# A nanobody against a Glycomyces PemK/MazF family toxin

An arginine on a loop of the target is the landmark of this site, where all three CDRs of the starting nanobody met. The target is a type II toxin-antitoxin system PemK/MazF family toxin from Glycomyces, possibly one domain of it. Every structure and outcome here came from computational prediction, and none from an assay.

Target sequence: MTPTRGDIVRRGDTGGYGIVVTNDMLHQVSEVVILCTVVRSTSMADSFPHAIEIAAADQNLYAIPVSVHTAPASAITEIIGQAEEHQLRDIVRMLHAATSP

Starting nanobody: EVQLVESGGGLVQPGGSLRLSCAASGSISDFLFKAWYRQAPGKGRELVAGINDDGGTHYADSVKGRFTISRDNAKNTLYLQMNSLRPEDTAVYYCAFVVEGFGPPLLGYYWGQGTLVTVSS

A model of the two together, with the target as the first chain:
């Protein structure tokens, strides 16, 4: 499966949700993506700063911008929606702020 | 907190079948992902099969068509039906549960103690 930046996805090997934050140019030259963690639980989301509510597959989910990881593109088994551009910008802005000197 | 106990392992001839069970000390329906991993001597743990909260299943390529994961939420039990067993399936099998996926595999998982499966003539 070839994901696109902003896709809200599910990994088959963990059952976990994520948002693809890497751009399509990277995906054309590599077999990896970077995912922003997405969780179902409001109490879990509330444990982290700056969680972003995401609507997909008729449920409310929560992106956690401070939690990102690399995954093989082949681990993605479902695309369940698309993040809005402002949500993607918010994720990147929070990561930049968290990693800046 | 959940405790997991595997059972059903043993010695079996190639081509044989076994059914593994994983009994949980509490409700399993709230877990995002419930899975069987295995570890052969001298190797790392590898995912064998998983079932997510909506019932979707995932299998390693080496076991597709031979193994079936299932669950019984009323009995708080996860199962692995293993058919057409091969010597390469010899390993300690672990069940593992996670409440939420926080990125890469294995982070935040609850584990059983393991049950040995030996496939040999």
């Amino acid at each position: 499966m070839t994901p696109t930046r902003g896709d809200i996805v599910r990994r088959g090997d963990t059952g976990g949700y994520g948002i693809v934050v890497t751009n399509d140019m990277l995906h054309q030259v590599s077999e990896v993506v970077i995912l922003c963690t997405v969780v179902r639980s409001t109490s879990m989301a509330d444990s982290f700063p700056h969680a972003i509510e995401i609507a997909a597959a008729d449920q409310n989910l929560y992106a956690i911008p401070v939690s990102v990881h690399t995954a093989p593109a082949s681990a993605i088994t479902e695309i369940i929606g698309q993040a809005e551009e402002h949500q993607l910008r918010d994720i990147v802005r929070m990561l930049h702020a968290a990693t800046s000197p | 907190e959940v405790q997991l106990v595997e059972s059903g392992g043993g010695l079996v001839q190639p081509g044989g079948s076994l059914r593994l069970s994983c009994a949980a000390s509490g409700s399993i329906s709230d877990f995002l992902f419930k899975a069987w991993y295995r570890q052969a001597p001298g190797k790392g743990r590898e995912l064998v099969a998983g079932i997510n909260d909506d019932g979707g299943t995932h299998y390693a390529d080496s076991v597709k068509g031979r193994f079936t994961i299932s669950r019984d939420n009323a009995k708080n039990t996860l199962y692995l039906q293993m058919n057409s067993l091969r010597p390469e399936d010899t390993a300690v099998y672990y069940c593992a549960f996670v409440v939420e996926g926080f990125g890469p595999p294995l982070l935040g998982y609850y584990w059983g103690q393991g049950t040995l499966v030996t496939v040999s003539s």

Numbering runs sequentially along each chain, with no antibody scheme. All swaps were in the binder, each mutant being built on and compared with the working design, the best so far.

1. The mutant F33K, E100L, P104T showed a large loss in predicted affinity, with no reliable pose. In CDR1, Phe33 had rested on the target's Asp13–Gly15 stretch. In CDR3, Pro104 had met target His69, while Glu100 had a salt bridge with target Arg40 and hydrogen bonds to the backbone of Arg40 and Ser41. Leucine cannot supply those polar bonds, though any of the swaps could have been responsible.

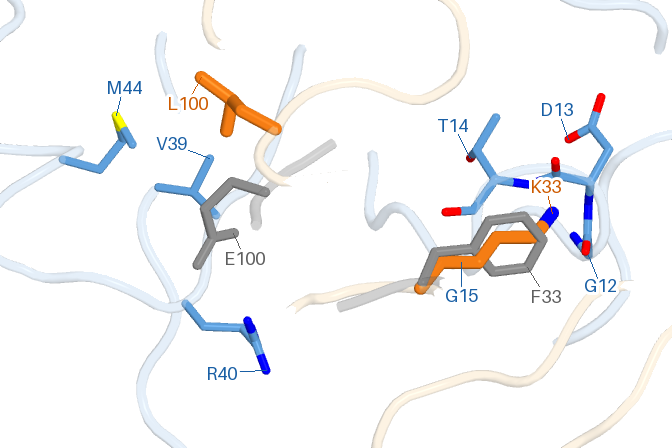
E100L and F33K laid onto the earlier pose near target Asp13, Thr14 and Arg40, with old side chains gray, new ones orange and target residues blue. The close-ups each come from a single predicted structure, whose polar contacts are dashed; the text follows the consensus of the predictions, so the two can differ.

2. Y109L greatly weakened the modelled association and left the placement uncertain. Tyr109 in CDR3 had only grazed target Asp13 and Thr14, so its contacts do not explain the loss. The ring may have supported the loop itself.

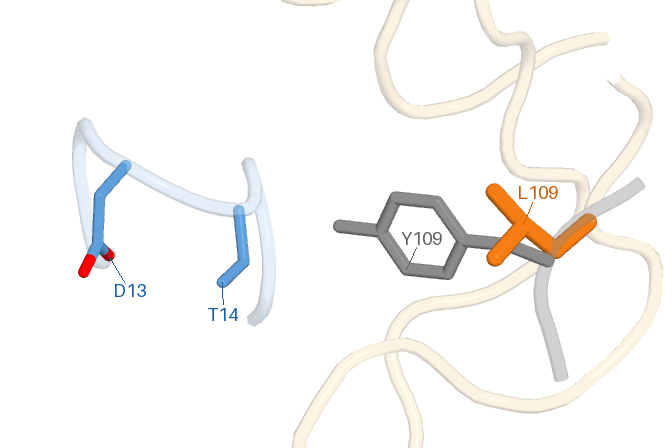
Y109L beside target Asp13 and Thr14.

3. L32F, F33Y and P104L yielded a binder predicted to grip far less firmly, without a dependable pose. Leu32 in CDR1 had lain against target Gly15 and Arg40, next to Phe33. Larger side chains could have crowded this patch, or losing Pro104 could have loosened CDR3 near target His69.

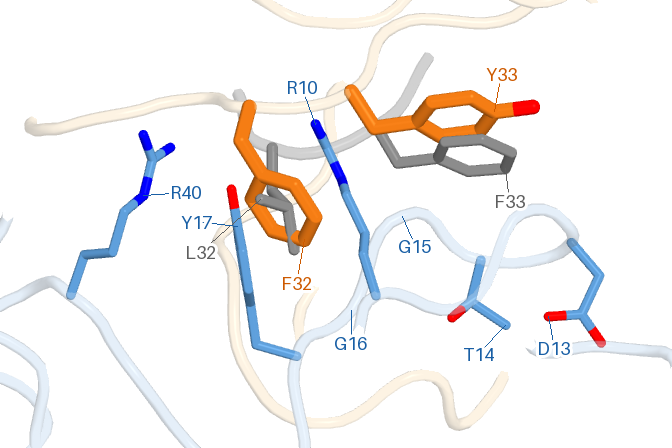
L32F and F33Y near target Asp13, Gly15 and Arg40.

4. With L32G, the computed verdict was severe impairment, and the binder found no trustworthy position. Glycine removed the side chain that had covered target Gly15 and Arg40 and added backbone freedom. This lone swap suggested that CDR1 needed the leucine's packing or its support.

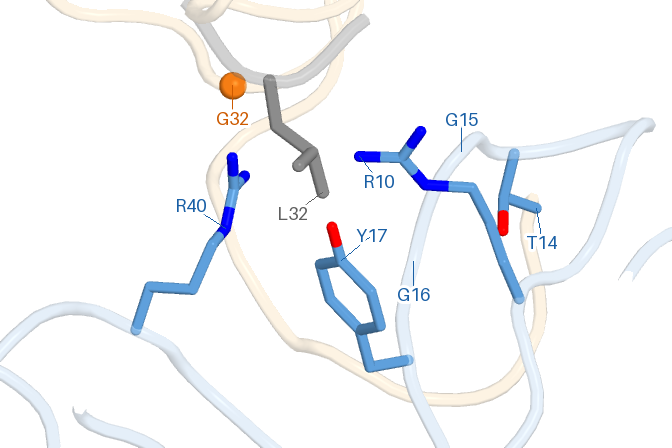
L32G near target Gly15, Tyr17 and Arg40.

5. The L32N, F33L, G103R mutant looked like a long step backward in the model, which could not place it confidently. It made position 32 polar and removed the ring over target Asp13–Gly15. It also put a long cation into CDR3 where glycine had brushed target Arg11, Thr14, Thr37 and His69. These effects could not be separated.

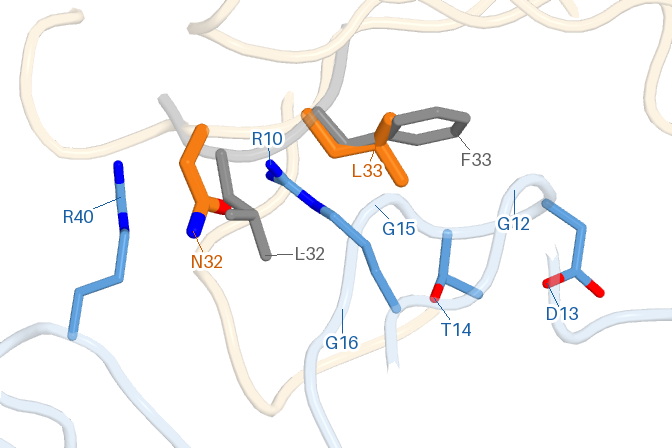
L32N and F33L laid onto the earlier pose near target Thr14, Gly15 and Arg40.

6. D54Y, H58Q and F102W brought a steep drop in predicted affinity and no credible complex. In CDR2, Asp54 had paired with target Arg10, despite lying near the like charge of target Glu78, and His58 had touched target Gly12 and Asp13. Phe102 in CDR3 had nestled among target Thr37, Val39, Met44 and Phe48. The missing charge and the bulkier ring were both plausible causes.

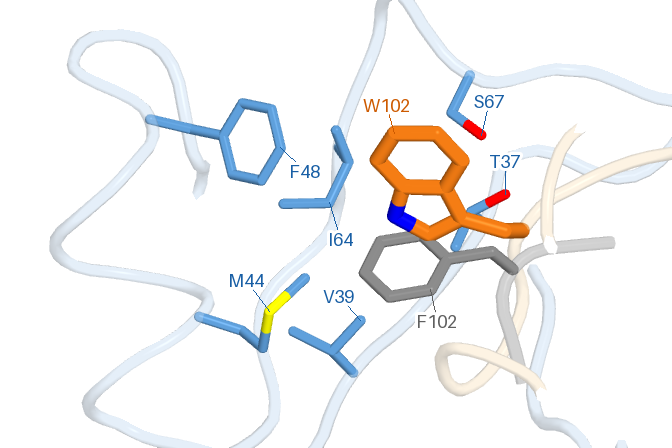
F102W among target Thr37, Val39, Met44 and Phe48.

7. L32I, V98P and P105Y sharply weakened the computed association, leaving the pose unresolved. Isoleucine changed the branching against target Gly15 and Arg40. In CDR3, Val98 had skimmed target Thr14 and Pro105 had leaned on it, so removing one proline and adding another may have reshaped the loop.

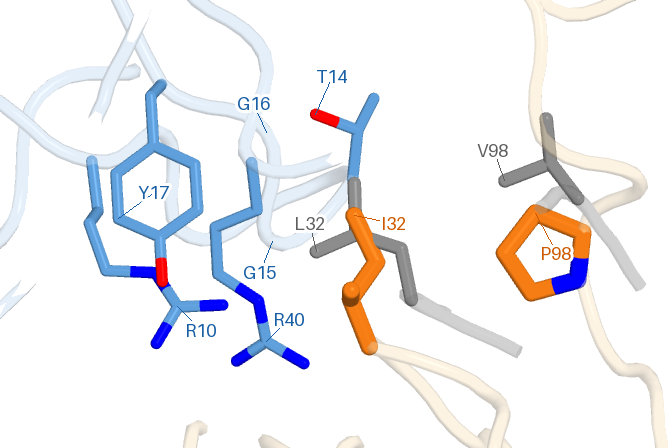
L32I and V98P near target Thr14, Gly15 and Arg40.

8. F33D yielded a binder expected to hold far less firmly, with no convincing pose. A short carboxylate replaced the ring beside target Asp13, Thr14 and Gly15. Lost nonpolar cover and repulsion from Asp13 probably both counted.

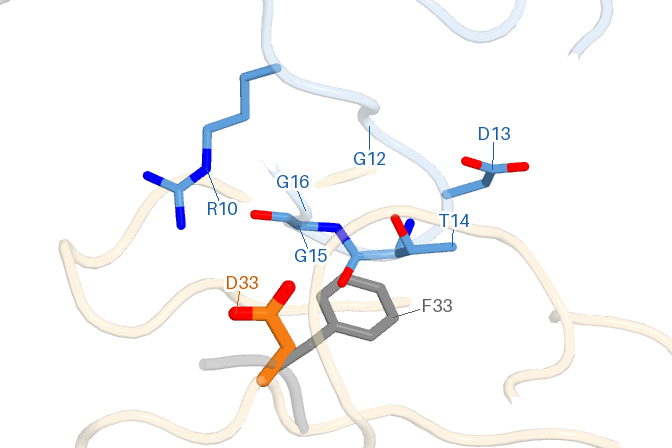
F33D laid onto the earlier pose near target Asp13, Thr14 and Gly15.

9. For F33W, the predicted verdict was essentially no change. Tryptophan covered the same target Asp13–Gly15 stretch, although binder His58 lost touch with Asp13. The position apparently accepted a larger, mostly nonpolar ring without benefiting from it. Phe33 stayed.

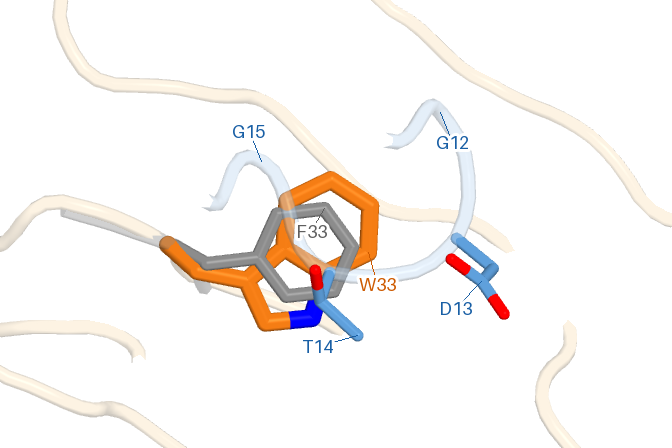
F33W against target Asp13, Thr14 and Gly15.

10. The L32D mutant looked much worse in prediction and had no secure placement. Aspartate might have paired with target Arg40, but evidently could not replace leucine's packing there and on target Gly15. Together with L32G, this pointed to a need for nonpolar bulk.

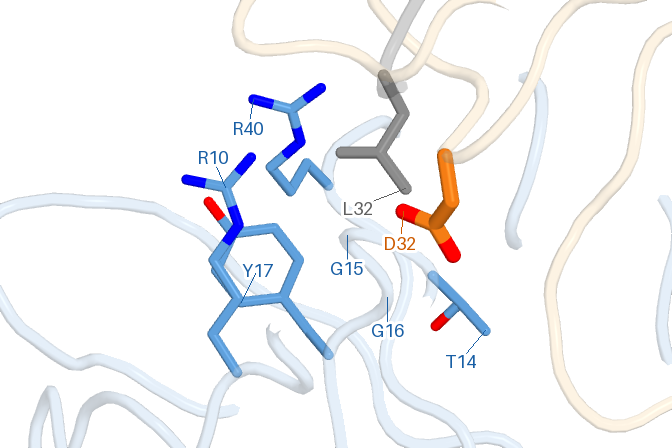
L32D near target Arg10, Gly15 and Arg40.

11. F31M, N52T and E100I caused a large loss in modelled affinity, and the pose became unreliable. Phe31 in CDR1 had only lightly touched target Arg40, and Asn52 in CDR2 had rested on target Arg10. Losing Glu100's polar bonds to target Arg40 and Ser41 was again a suspect, though not isolated.

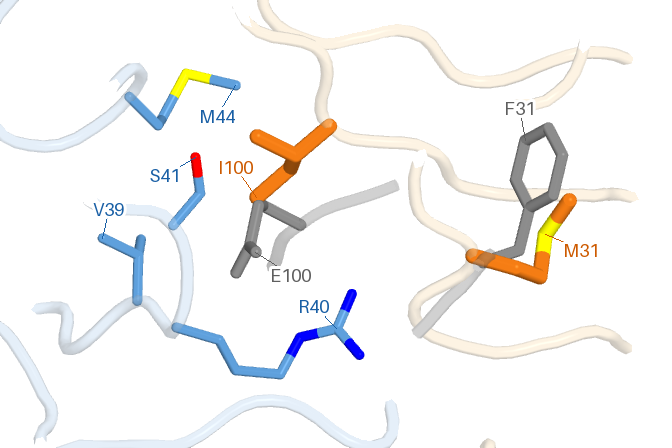
E100I and F31M laid onto the earlier pose near target Val39, Arg40 and Ser41.

12. G56R greatly strengthened the predicted association and became the working design. Gly56 in CDR2 had made no lasting contact, whereas arginine lay against target Glu78 and formed a salt bridge, plausibly also easing the repulsion between that glutamate and binder Asp54. The pose shifted too. Binder Leu32 gained a backbone hydrogen bond to target Arg10, Phe33 reached target Gly12, and Phe102 reached target Ser47. Binder Asp30 and Val99 lost backbone hydrogen bonds to target Arg40, and His58 left target Asp13. The gain may therefore have reflected both the charge pair and the new seating.

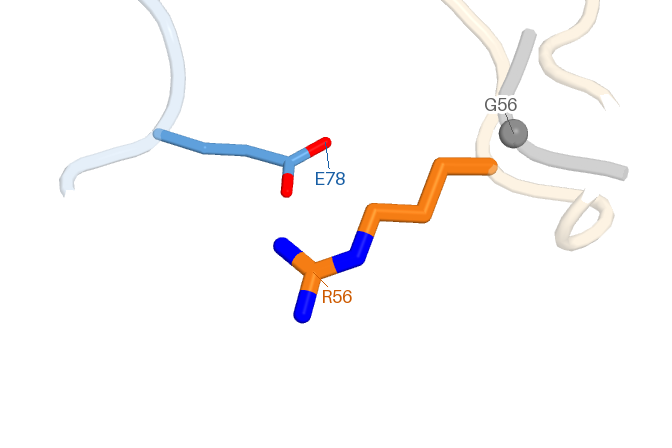
G56R beside target Glu78.

13. L32I, F33Y and F102W yielded a much looser predicted grip and an uncertain pose. They altered the CDR1 pair covering target Gly12–Gly15 and Arg40, and enlarged the ring against target Met44, Ser47 and Phe48. Each swap is conservative and had appeared in an earlier losing combination, but none was tested alone.

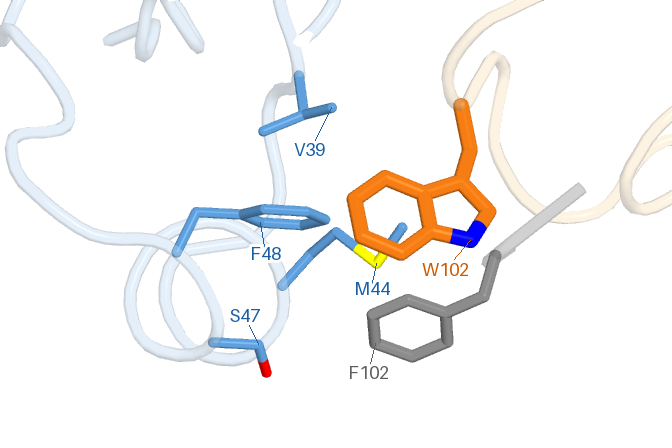
F102W laid onto the earlier pose near target Met44, Ser47 and Phe48.

14. With P105D, the verdict was a heavy impairment of computed binding. Pro105 had by then settled against target His69. Aspartate found no lasting partner, and binder Phe33 lost target Gly12. Proline probably provided both a nonpolar contact and a useful constraint on CDR3.

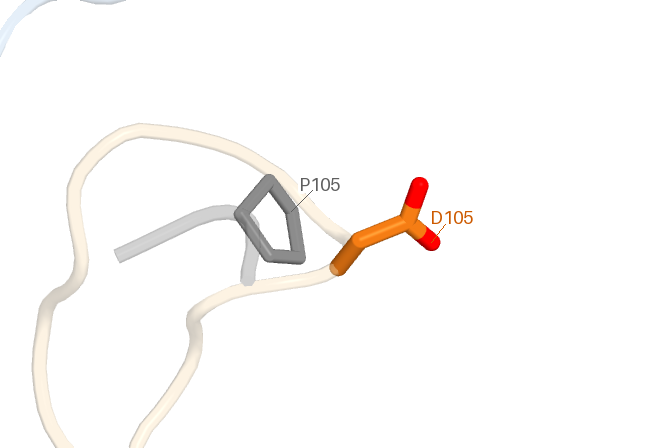
P105D, with the old binder laid onto the new pose and no target residue close enough to be drawn.

15. The F33M, V98I, G108D mutant looked like a clear improvement in the model and became the working design, retaining Arg56. Met33 kept target Asp13–Gly15 but let go of Gly12. Ile98 pressed against target Thr14, which valine had only skimmed, and binder Leu32 gained target Tyr17. Position 108 in CDR3 had no persistent target contact before or after. Better nonpolar fit was a reasonable explanation, but no single swap could be credited.

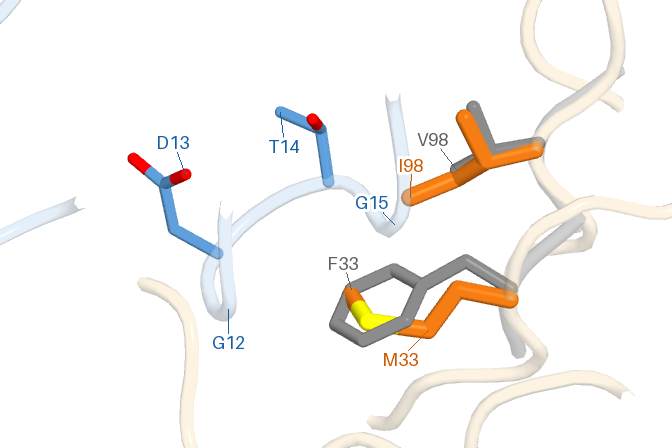
F33M and V98I around target Asp13, Thr14 and Gly15.

16. F31Y left predicted affinity about the same and was not kept. Phe31 had a backbone hydrogen bond to target Arg40, while Tyr31 made only a glancing contact. Either that bond contributed little or something unseen offset its loss.

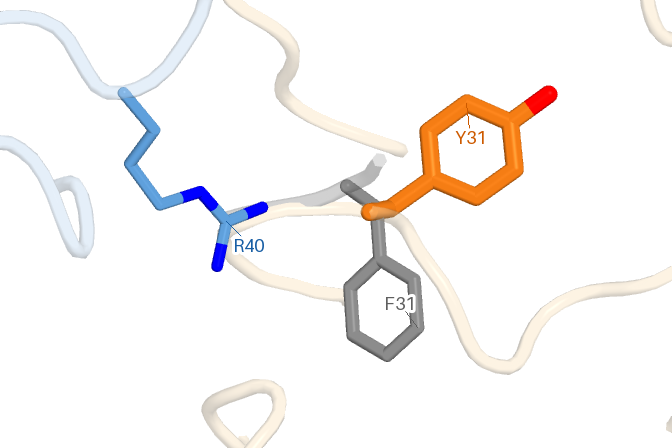
F31Y beside target Arg40.

17. E100Y drastically weakened the modelled association and left no reliable pose. In the working design, Glu100 lay against target Val39 and Arg40 and hydrogen bonded to the backbone of Arg40 and Ser41, without its earlier salt bridge. A carboxylate suits backbone amides, and the bulky phenol probably could not reproduce that fit.

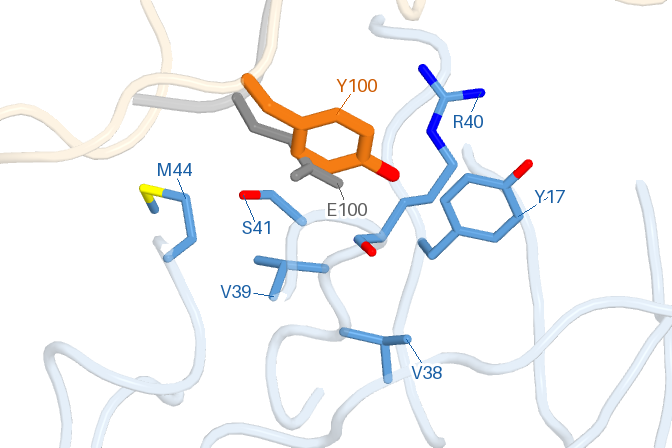
E100Y laid onto the earlier pose near target Val39, Arg40 and Ser41.

The best design was mutant 15, carrying F33M, G56R, V98I and G108D. Its predicted binding was far better than the start's, with a confidently modelled interface.

Final nanobody: EVQLVESGGGLVQPGGSLRLSCAASGSISDFLMKAWYRQAPGKGRELVAGINDDGRTHYADSVKGRFTISRDNAKNTLYLQMNSLRPEDTAVYYCAFIVEGFGPPLLDYYWGQGTLVTVSS

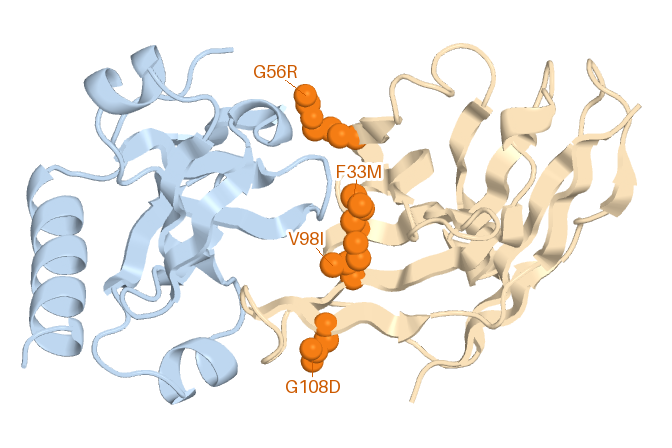
The whole final complex, with the target pale blue, the binder pale orange and the side chains that differ from the start as orange spheres.

For this target, the predictions favor complementary charges in CDR2. Arg56 opposite target Glu78 was the one swap that helped on its own. Binder Asp53 paired with target Arg10 and Arg40, and Asp54 with Arg10, though neither was tested separately. In CDR3, the predictions favor Glu100 against the backbone of target Arg40 and Ser41.

Around those polar anchors, they favor nonpolar packing: leucine at binder position 32 over target Gly15 and Tyr17, methionine, phenylalanine or tryptophan at 33 over target Asp13–Gly15, and proline at 105 against target His69. In the final model, binder Ile98 and Leu107 also met target Thr14, while Phe102 and Leu106 covered target Met44 and Phe48, although their individual contributions remained unknown.

The predictions argue against aspartate at binder positions 32, 33 or 105, glycine at 32, and tyrosine at 100. They also favor keeping Tyr109, where leucine was costly even though the tyrosine had hardly reached the target.